Designing a minibinder against a Streptosporangiales cupin protein

The target is the (S)-ureidoglycine aminohydrolase cupin domain-containing protein from Streptosporangiales, possibly just one domain of it.

Target sequence: MSPSPFTDTPRVVRAAALPDGDLGPAPLDPAQVVSGAPEVRHLGLADAGDLGVGVWQHGPGVSTDVEAEEVFVVLAGRATIAVEDGPVLEVGPGDVVLMPAGARTTWTVHETLRKVYAARP

Starting binder sequence: SEKERRFNRKQRILKKLLREKYGTSDEEIRIIKRLFRRSFFNGTNRARVMFEYKLKRILNEEDYERIMEIVKSPE

Every structure and binding outcome here comes from computation, and none has been measured.

The first variant is Glu27Asn+Lys54Leu. Binder Glu27, in helix 2, has no stable partner, while Lys54, in helix 3, forms a salt bridge with target Asp47 and hydrogen-bonds to the backbone of target Gly49. Is the predicted effect on affinity positive, negative, or null?

Result: Null, so the starting design remains the running best. Leu54 rests against target Asp47 without either polar bond, and binder Asn45 trades target Trp56 for Asp65. The lysine's bonds may be dispensable here, or offset by new ones.

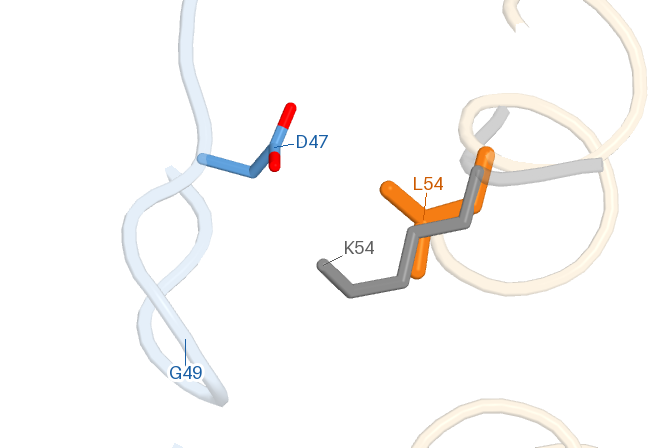
Lys54Leu beside target Asp47 and Gly49, with the old side chain gray, the new one orange and target residues blue. These views use one predicted model apiece and draw its polar contacts as dashes; the text follows the consensus of the predictions, so the two can differ.

Binder Ile31, in helix 2, lies against target Gly49 and Asp50, and the binder's loop residue Thr44 grazes target Asp65 and Val66. Would Ile31Leu+Thr44Val be predicted to bind less well than the running best?

Result: No, about as well, and neither swap is kept. The modelled placement is too uncertain for contacts to explain this.

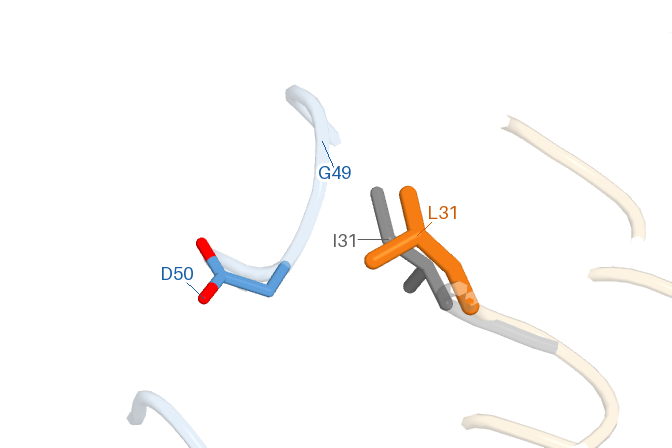
Ile31Leu with target Gly49 and Asp50.

In binder helix 2, Arg34 pairs with target Asp50 and Arg38 leans on target Pro121. Arg34Pro+Arg38Pro+Lys54Ala replaces both, along with the lysine that bridges to target Asp47. You need predicted binding at least as good as the running best. Does this variant clear that bar?

Result: No, it falls short. Its contacts cannot be modelled reliably. Proline lacks the backbone hydrogen a helix needs, so damage to helix 2 is a plausible cause.

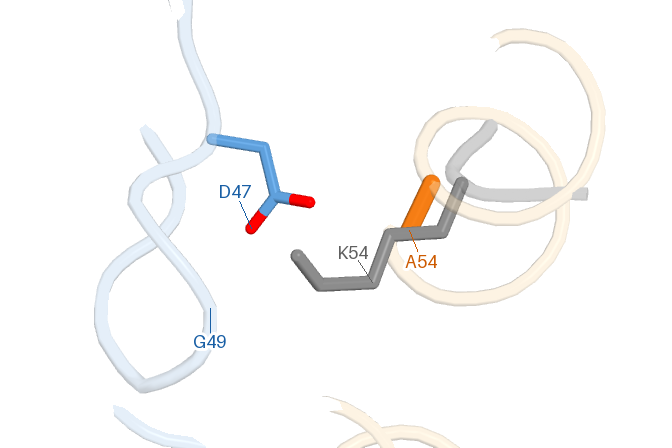
Lys54Ala with target Asp47 and Gly49.

Arg48Lys+Lys54Arg exchanges two positive residues in binder helix 3. Arg48 hydrogen-bonds to the backbone of target Pro27, and Lys54 holds target Asp47 and Gly49. Is there any binding benefit?

Result: Yes, a predicted benefit, and this becomes the running best. Both positions keep their contacts, while binder Arg34 gains target Pro121 and binder Met50 moves from that proline to target Ala119. Arginine's broader charged tip may suit position 54, though neither swap is tested alone.

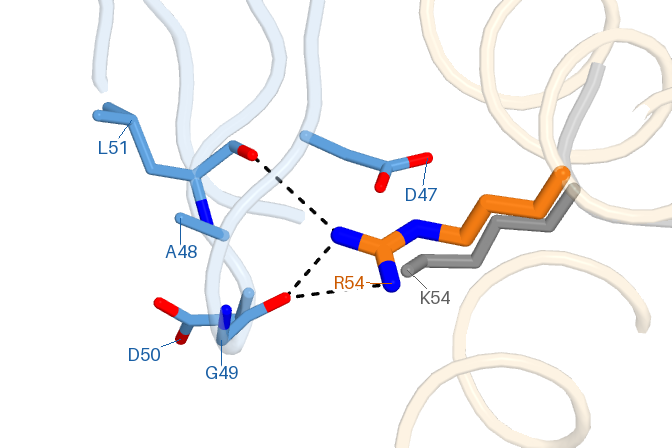
Lys54Arg with the target stretch from Asp47 to Leu51.

Binder Asn42, in helix 2, has no regular partner, Thr44 now sits against target Val66, and binder Val49, in helix 3, meets target His42. Is the computed effect of Asn42Asp+Thr44Val+Val49Leu on affinity positive, negative, or null?

Result: Positive, and large, so all three swaps carry forward. Val44 covers target Val66 and Ala68, Leu49 stays on target His42, and Asp42 only brushes target Val66. Better nonpolar fit at binder positions 44 and 49 may outweigh Asn45 losing target Leu28 and Trp56, but the credit cannot be divided.

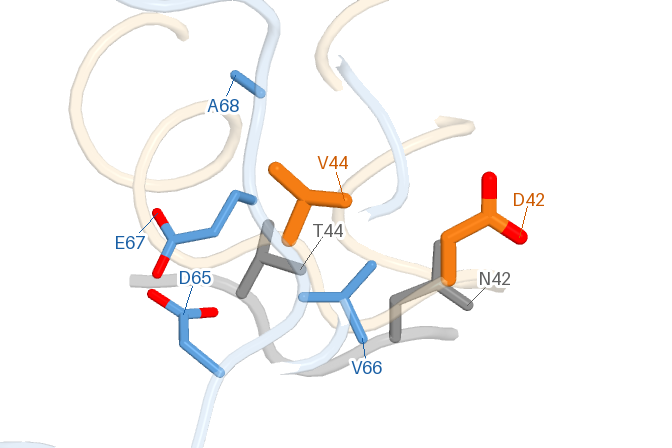
Thr44Val and Asn42Asp with target Asp65, Val66, Glu67 and Ala68.

Next comes Leu35Met+Asn45Gln+Arg46Leu. Binder Leu35, in helix 2, touches target Pro121. In binder helix 3, Asn45 bonds through its backbone to target Asp65, and Arg46 lies among target Trp56, Ala68, Tyr117 and Ala119, bridging to Glu70 near the positive Lys115. Is this variant expected to bind less well than the running best?

Result: No, it is predicted to bind better and takes over as the running best. Gln45 adds side-chain hydrogen bonds to target Trp56 and Asp65, Leu46 nestles against target Ala68, Glu70, Tyr117 and Ala119, and Met35 keeps the proline contact. Glutamine's reach and relief from charge repulsion may together repay the lost salt bridge.

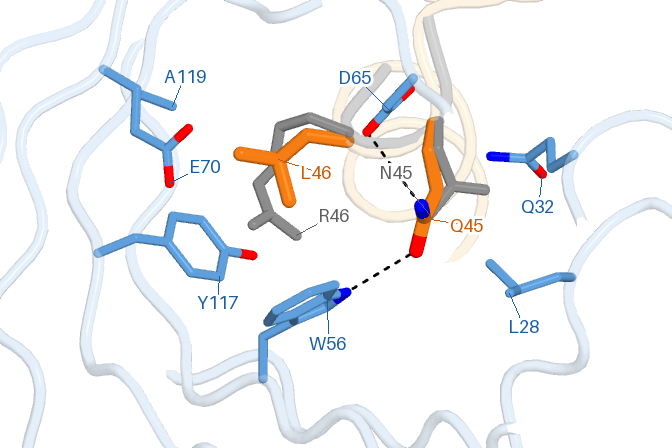
Arg46Leu and Asn45Gln with target Trp56, Asp65, Glu70, Tyr117 and Ala119.

Met35Leu+Leu49Tyr restores the binder's leucine beside target Pro121 and enlarges the residue facing target His42. Does its predicted binding at least match the running best?

Result: No, it falls short. Tyr49 adds target Ala26 and Trp56, but binder Gln45 loses its side-chain bond to target Asp65, and binder Leu46 leaves target Ala119. The ring may displace its neighbours.

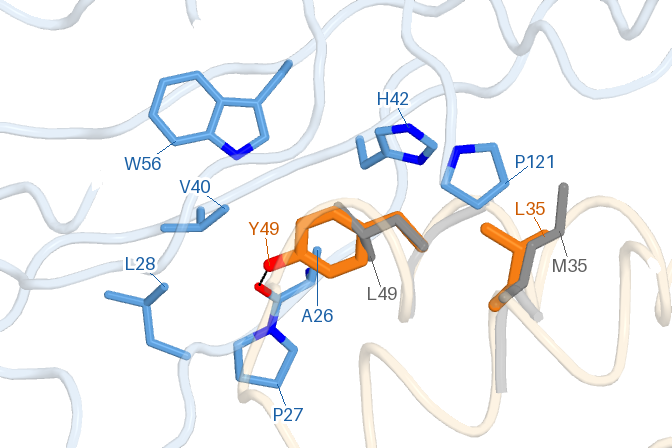
Leu49Tyr and Met35Leu with target Ala26, His42, Trp56 and Pro121.

Binder Tyr53, in helix 3, lies across target Gly44, Ala46 and Asp47 and hydrogen-bonds to the backbone of target Leu45. One turn away, binder Leu49 meets target His42. Is any binding benefit predicted from Leu49Thr+Tyr53Val?

Result: None. It is a large liability. Thr49 retains the histidine, but Val53 only skims target His42 and Gly44, and binder Gln45 loses its side-chain bonds. Valine seems too short to cover the tyrosine's patch.

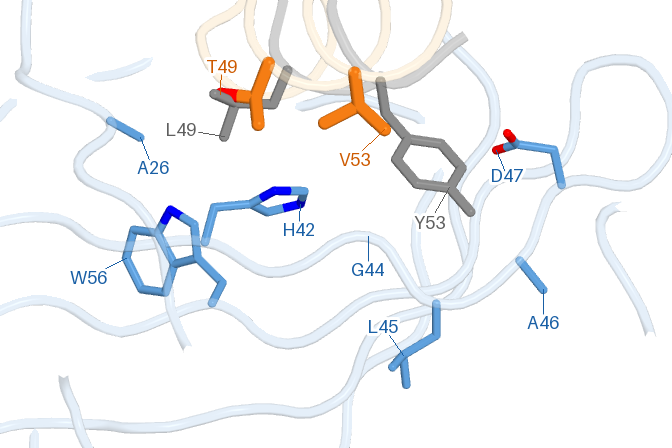
Tyr53Val and Leu49Thr with target His42, Gly44, Leu45, Ala46 and Asp47.

Leu49Ala+Tyr53Gln alters the same binder pair, facing target His42 and the strand from Gly44 to Asp47. Is the modelled effect on affinity positive, negative, or null?

Result: Strongly negative. Ala49 still meets target His42, while Gln53 keeps only target Gly44. New hydrogen bonds elsewhere apparently cannot make up for the missing ring and the smaller side chain at 49.

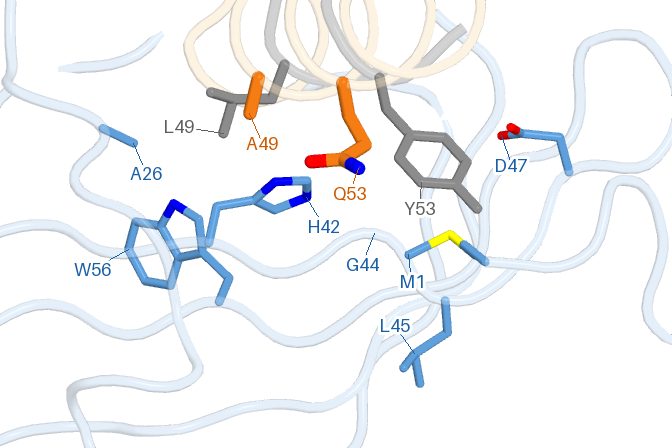
Tyr53Gln and Leu49Ala with target His42, Gly44, Leu45 and Asp47.

Binder Arg57, in helix 3, forms a salt bridge with target Asp47, and binder Met35 rests on target Pro121. Would Met35Ile+Arg57Trp bind less well than the running best?

Result: Yes, far less well in the prediction. Ile35 keeps the proline, but Trp57 turns to target Ser2 and Pro3, and binder Arg34 loses a hydrogen bond to target Pro121. Giving up the charge pair probably contributes.

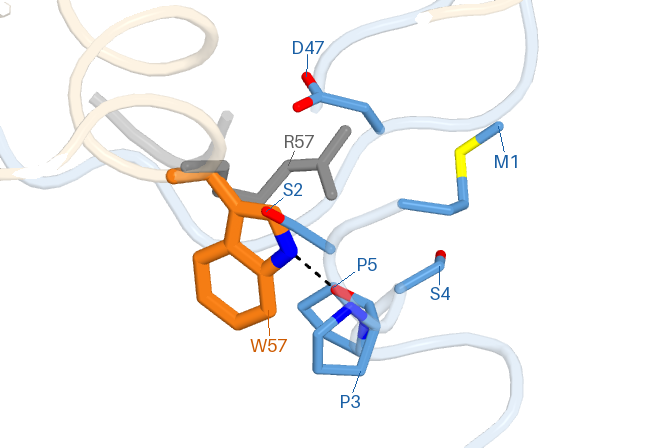
Arg57Trp with target Ser2, Pro3 and Asp47.

Ile31Glu+Leu49Ile+Arg54Ala changes the binder's isoleucine on target Gly49 and Asp50, its leucine on target His42, and its arginine bonded to target Asp47 and Gly49. If the running best sets the bar for predicted binding, does this variant clear it?

Result: No, it falls far short. Ile49 adds target Ala26, but Ala54 makes no lasting contact, and Glu31 places an acid against target Asp50. A more negative binder surface likely suits this acidic stretch poorly.

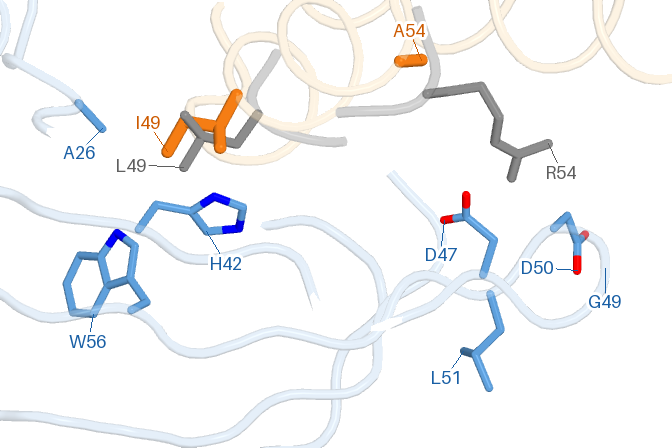
Leu49Ile and Arg54Ala with target Ala26, His42, Asp47 and Gly49.

Binder Met50, in helix 3, lies against target Ala119 and Arg120, while its neighbour Leu49 touches target His42. Does Leu49Thr+Met50Leu bring any predicted binding benefit?

Result: None, and the cost is large. Thr49 stays on the histidine, Leu50 shifts to target Pro121, and binder Gln45 loses its side-chain bonds. Flexible methionine may fit better than branched leucine, although the threonine could equally be responsible.

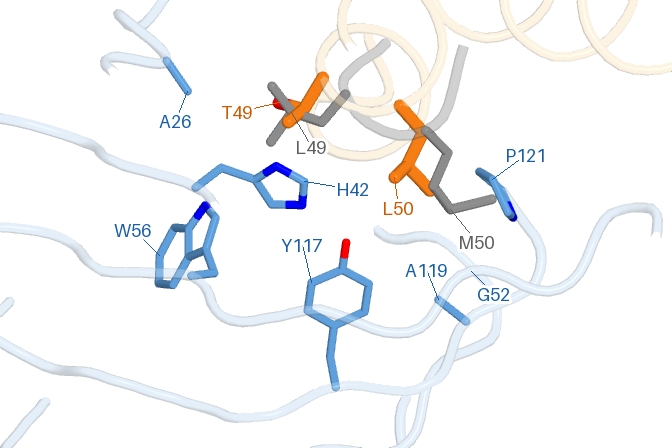
Met50Leu and Leu49Thr with target His42, Ala119 and Pro121.

Met50Phe+Tyr53Gln adds a ring where the binder meets target Ala119 and Arg120, and removes the one covering target Gly44 to Asp47. Is the predicted effect on affinity positive, negative, or null?

Result: Negative, by a wide margin. Phe50 reaches target Gly52, Tyr117, Ala119 and Pro121, but Gln53 makes only glancing contact, and binder Leu46 loses target Glu70 and Ala119. The new ring may crowd that leucine while leaving the tyrosine's role unfilled.

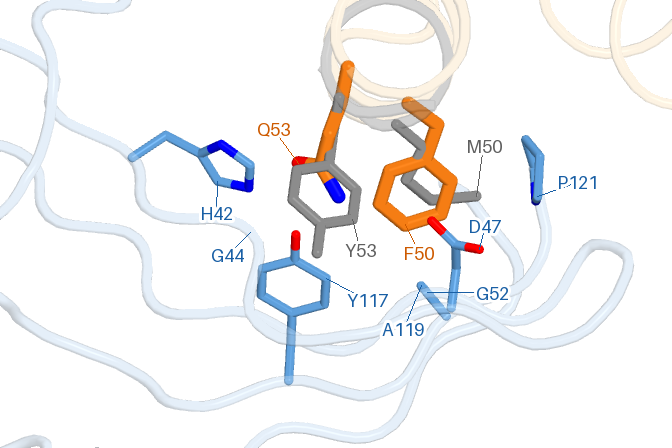
Met50Phe and Tyr53Gln with target Gly44, Gly52, Tyr117, Ala119 and Pro121.

Leu49Gln+Met50Phe+Tyr53Gln repeats those swaps and also makes the binder residue on target His42 polar. Is it expected to bind less well than the running best?

Result: Yes, far less well. Gln49 touches target His42, Gln53 hydrogen-bonds to it, and Phe50 has the same partners as before. The new bond seems a poor substitute for the surface that leucine and tyrosine provide.

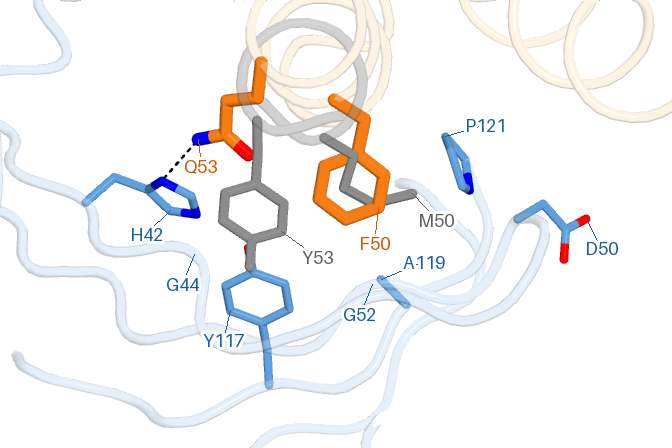
Met50Phe and Tyr53Gln with target His42, Gly44, Tyr117 and Pro121.

Binder Gln45 hydrogen-bonds to target Trp56 and Asp65, and binder Tyr53 covers the target strand around Ala46. You want to equal the running best or beat it. Is Gln45Tyr+Tyr53Ile predicted to do so?

Result: No, it falls far short. Tyr45 points toward target Ala26, Leu28 and Gln32, holding Asp65 only through its backbone, while Ile53 touches just target His42. Both side chains abandon their old partners, so both may contribute.

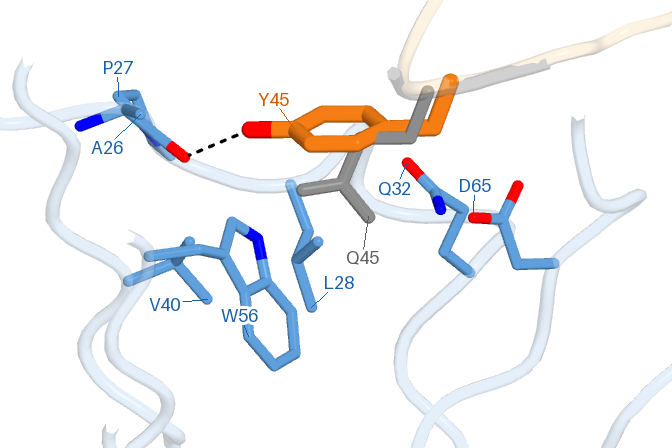
Gln45Tyr with target Ala26, Leu28, Gln32, Trp56 and Asp65.

Binder Arg34 now leans on target Pro121 and hydrogen-bonds to its backbone, while binder Arg57 pairs with target Asp47. Is there any binding benefit from Arg34Val+Arg57Met?

Result: None. It is a predicted liability. Val34 touches the proline without bonding to it, and Met57 finds no stable partner. Nonpolar side chains cannot supply either polar link, which likely explains the decline.

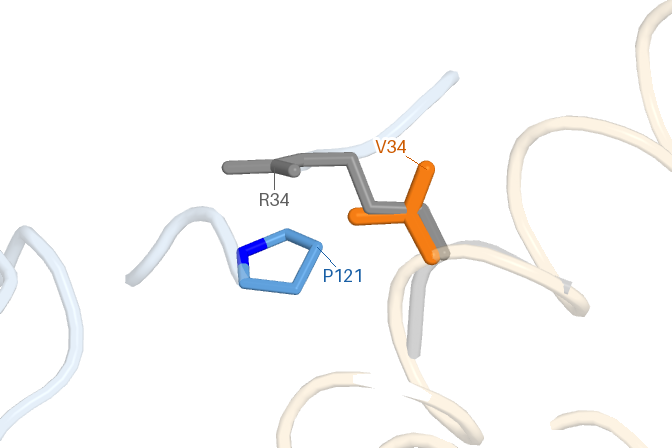
Arg34Val with target Pro121.

Val44Tyr+Leu46Met+Arg54Asn changes the binder's valine on target Val66 and Ala68, its leucine beside target Tyr117, and an arginine paired with target Asp47. Is the computed effect on affinity positive, negative, or null?

Result: Strongly negative. No dependable arrangement of the complex emerges, so contacts offer no explanation. Tyrosine might be too bulky for the loop position, but that is a guess.

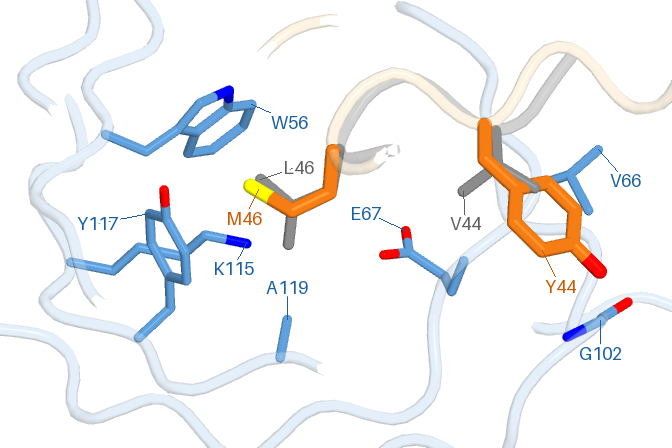
Leu46Met and Val44Tyr with target Trp56, Val66, Glu67 and Tyr117.

Binder Leu46 sits among target Ala68, Glu70, Tyr117 and Ala119, binder Lys48 grazes target Pro27, and binder Leu49 meets target His42. Would Leu46Lys+Lys48Ala+Leu49Phe be predicted to bind less well than the running best?

Result: Yes, less well. Lys46 bridges to target Glu70 but approaches target Lys115, Ala48 falls out of contact, and Phe49 adds target Ala26 and Trp56. Renewed repulsion may be the cost, or the ring, which again accompanies loss of binder Gln45's side-chain bond to target Asp65.

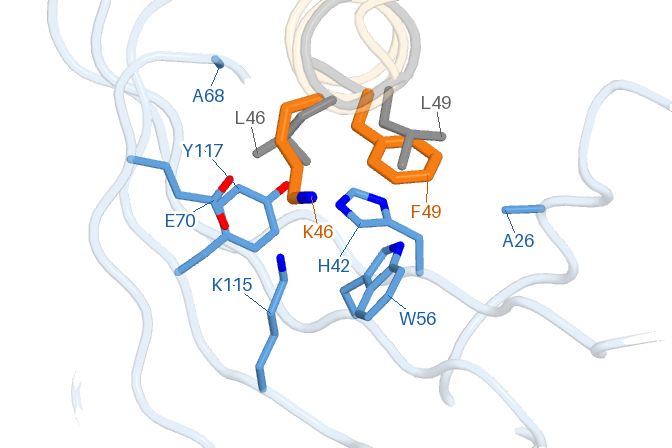
Leu46Lys and Leu49Phe with target His42, Trp56, Glu70 and Lys115.

Gln45Tyr+Leu46Met+Arg54Tyr replaces the binder's glutamine bonded to target Trp56 and Asp65, its leucine by target Tyr117 and Ala119, and its arginine holding target Asp47 and Gly49. Does predicted binding reach the standard of the running best?

Result: No, it falls far below. Tyr45 again turns toward target Leu28, Met46 keeps only target Ala68 and Tyr117, and Tyr54 touches target Asp47 without a salt bridge. Since losing that bridge is tolerated in the first variant, the other swaps may well share the blame.

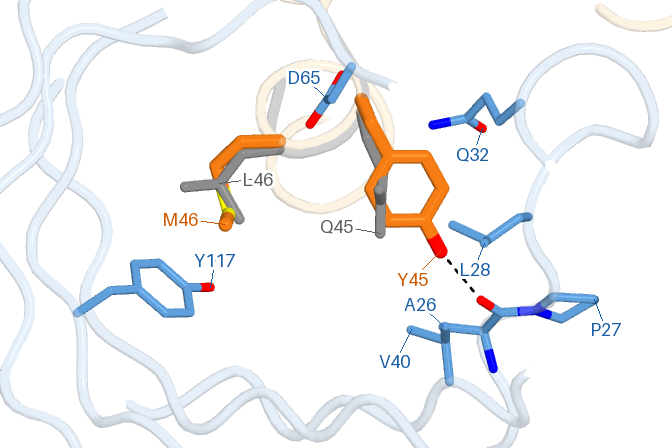
Gln45Tyr and Leu46Met with target Ala26, Leu28, Gln32, Asp65 and Tyr117.

The overall best carries Leu35Met+Asn42Asp+Thr44Val+Asn45Gln+Arg46Leu+Arg48Lys+Val49Leu+Lys54Arg. It is predicted to bind far better than the start, with a confidently modelled interface.

Final binder sequence: SEKERRFNRKQRILKKLLREKYGTSDEEIRIIKRMFRRSFFDGVQLAKLMFEYRLKRILNEEDYERIMEIVKSPE

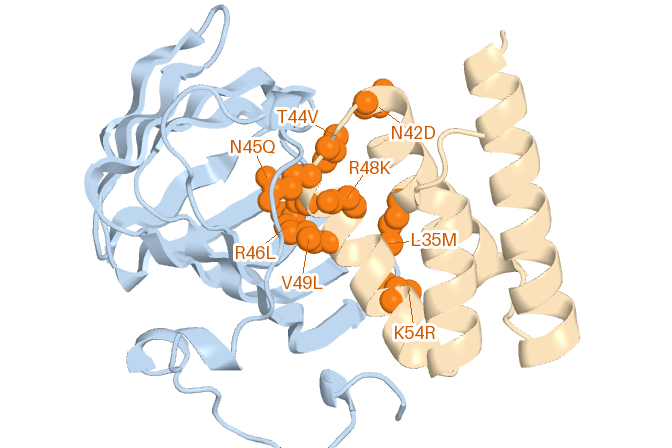
The whole final complex, with the target pale blue, the binder pale orange and side chains that differ from the start as orange spheres.

The predictions favor an interface carried by binder helix 3 and the loop before it, although swaps made in groups leave each individual preference an inference. They favor modest nonpolar side chains at the centre: binder Val44 on target Val66 and Ala68, binder Leu46 by target Tyr117, binder Leu49 on target His42, and binder Met50 on target Ala119. Binder Gln45 supplies hydrogen bonds to target Trp56 and Asp65, and binder Tyr53 lays its ring along target Gly44 to Asp47. Binder Arg54 and Arg57 offer positive charge to target Asp47. From helix 2, binder Ile31 covers target Gly49 and Asp50, while binder Arg34, Met35 and Arg38 gather around target Pro121.

The predictions argue against replacing binder Tyr53, since every variant that does so fares far worse. They also disfavor variants with prolines in helix 2, an acid at binder position 31, tyrosine at 45, positive charge at 46, aromatic, tiny or polar side chains at 49, leucine or phenylalanine at 50, or an uncharged residue at 57. Added contacts appear to help little when they displace those already in place.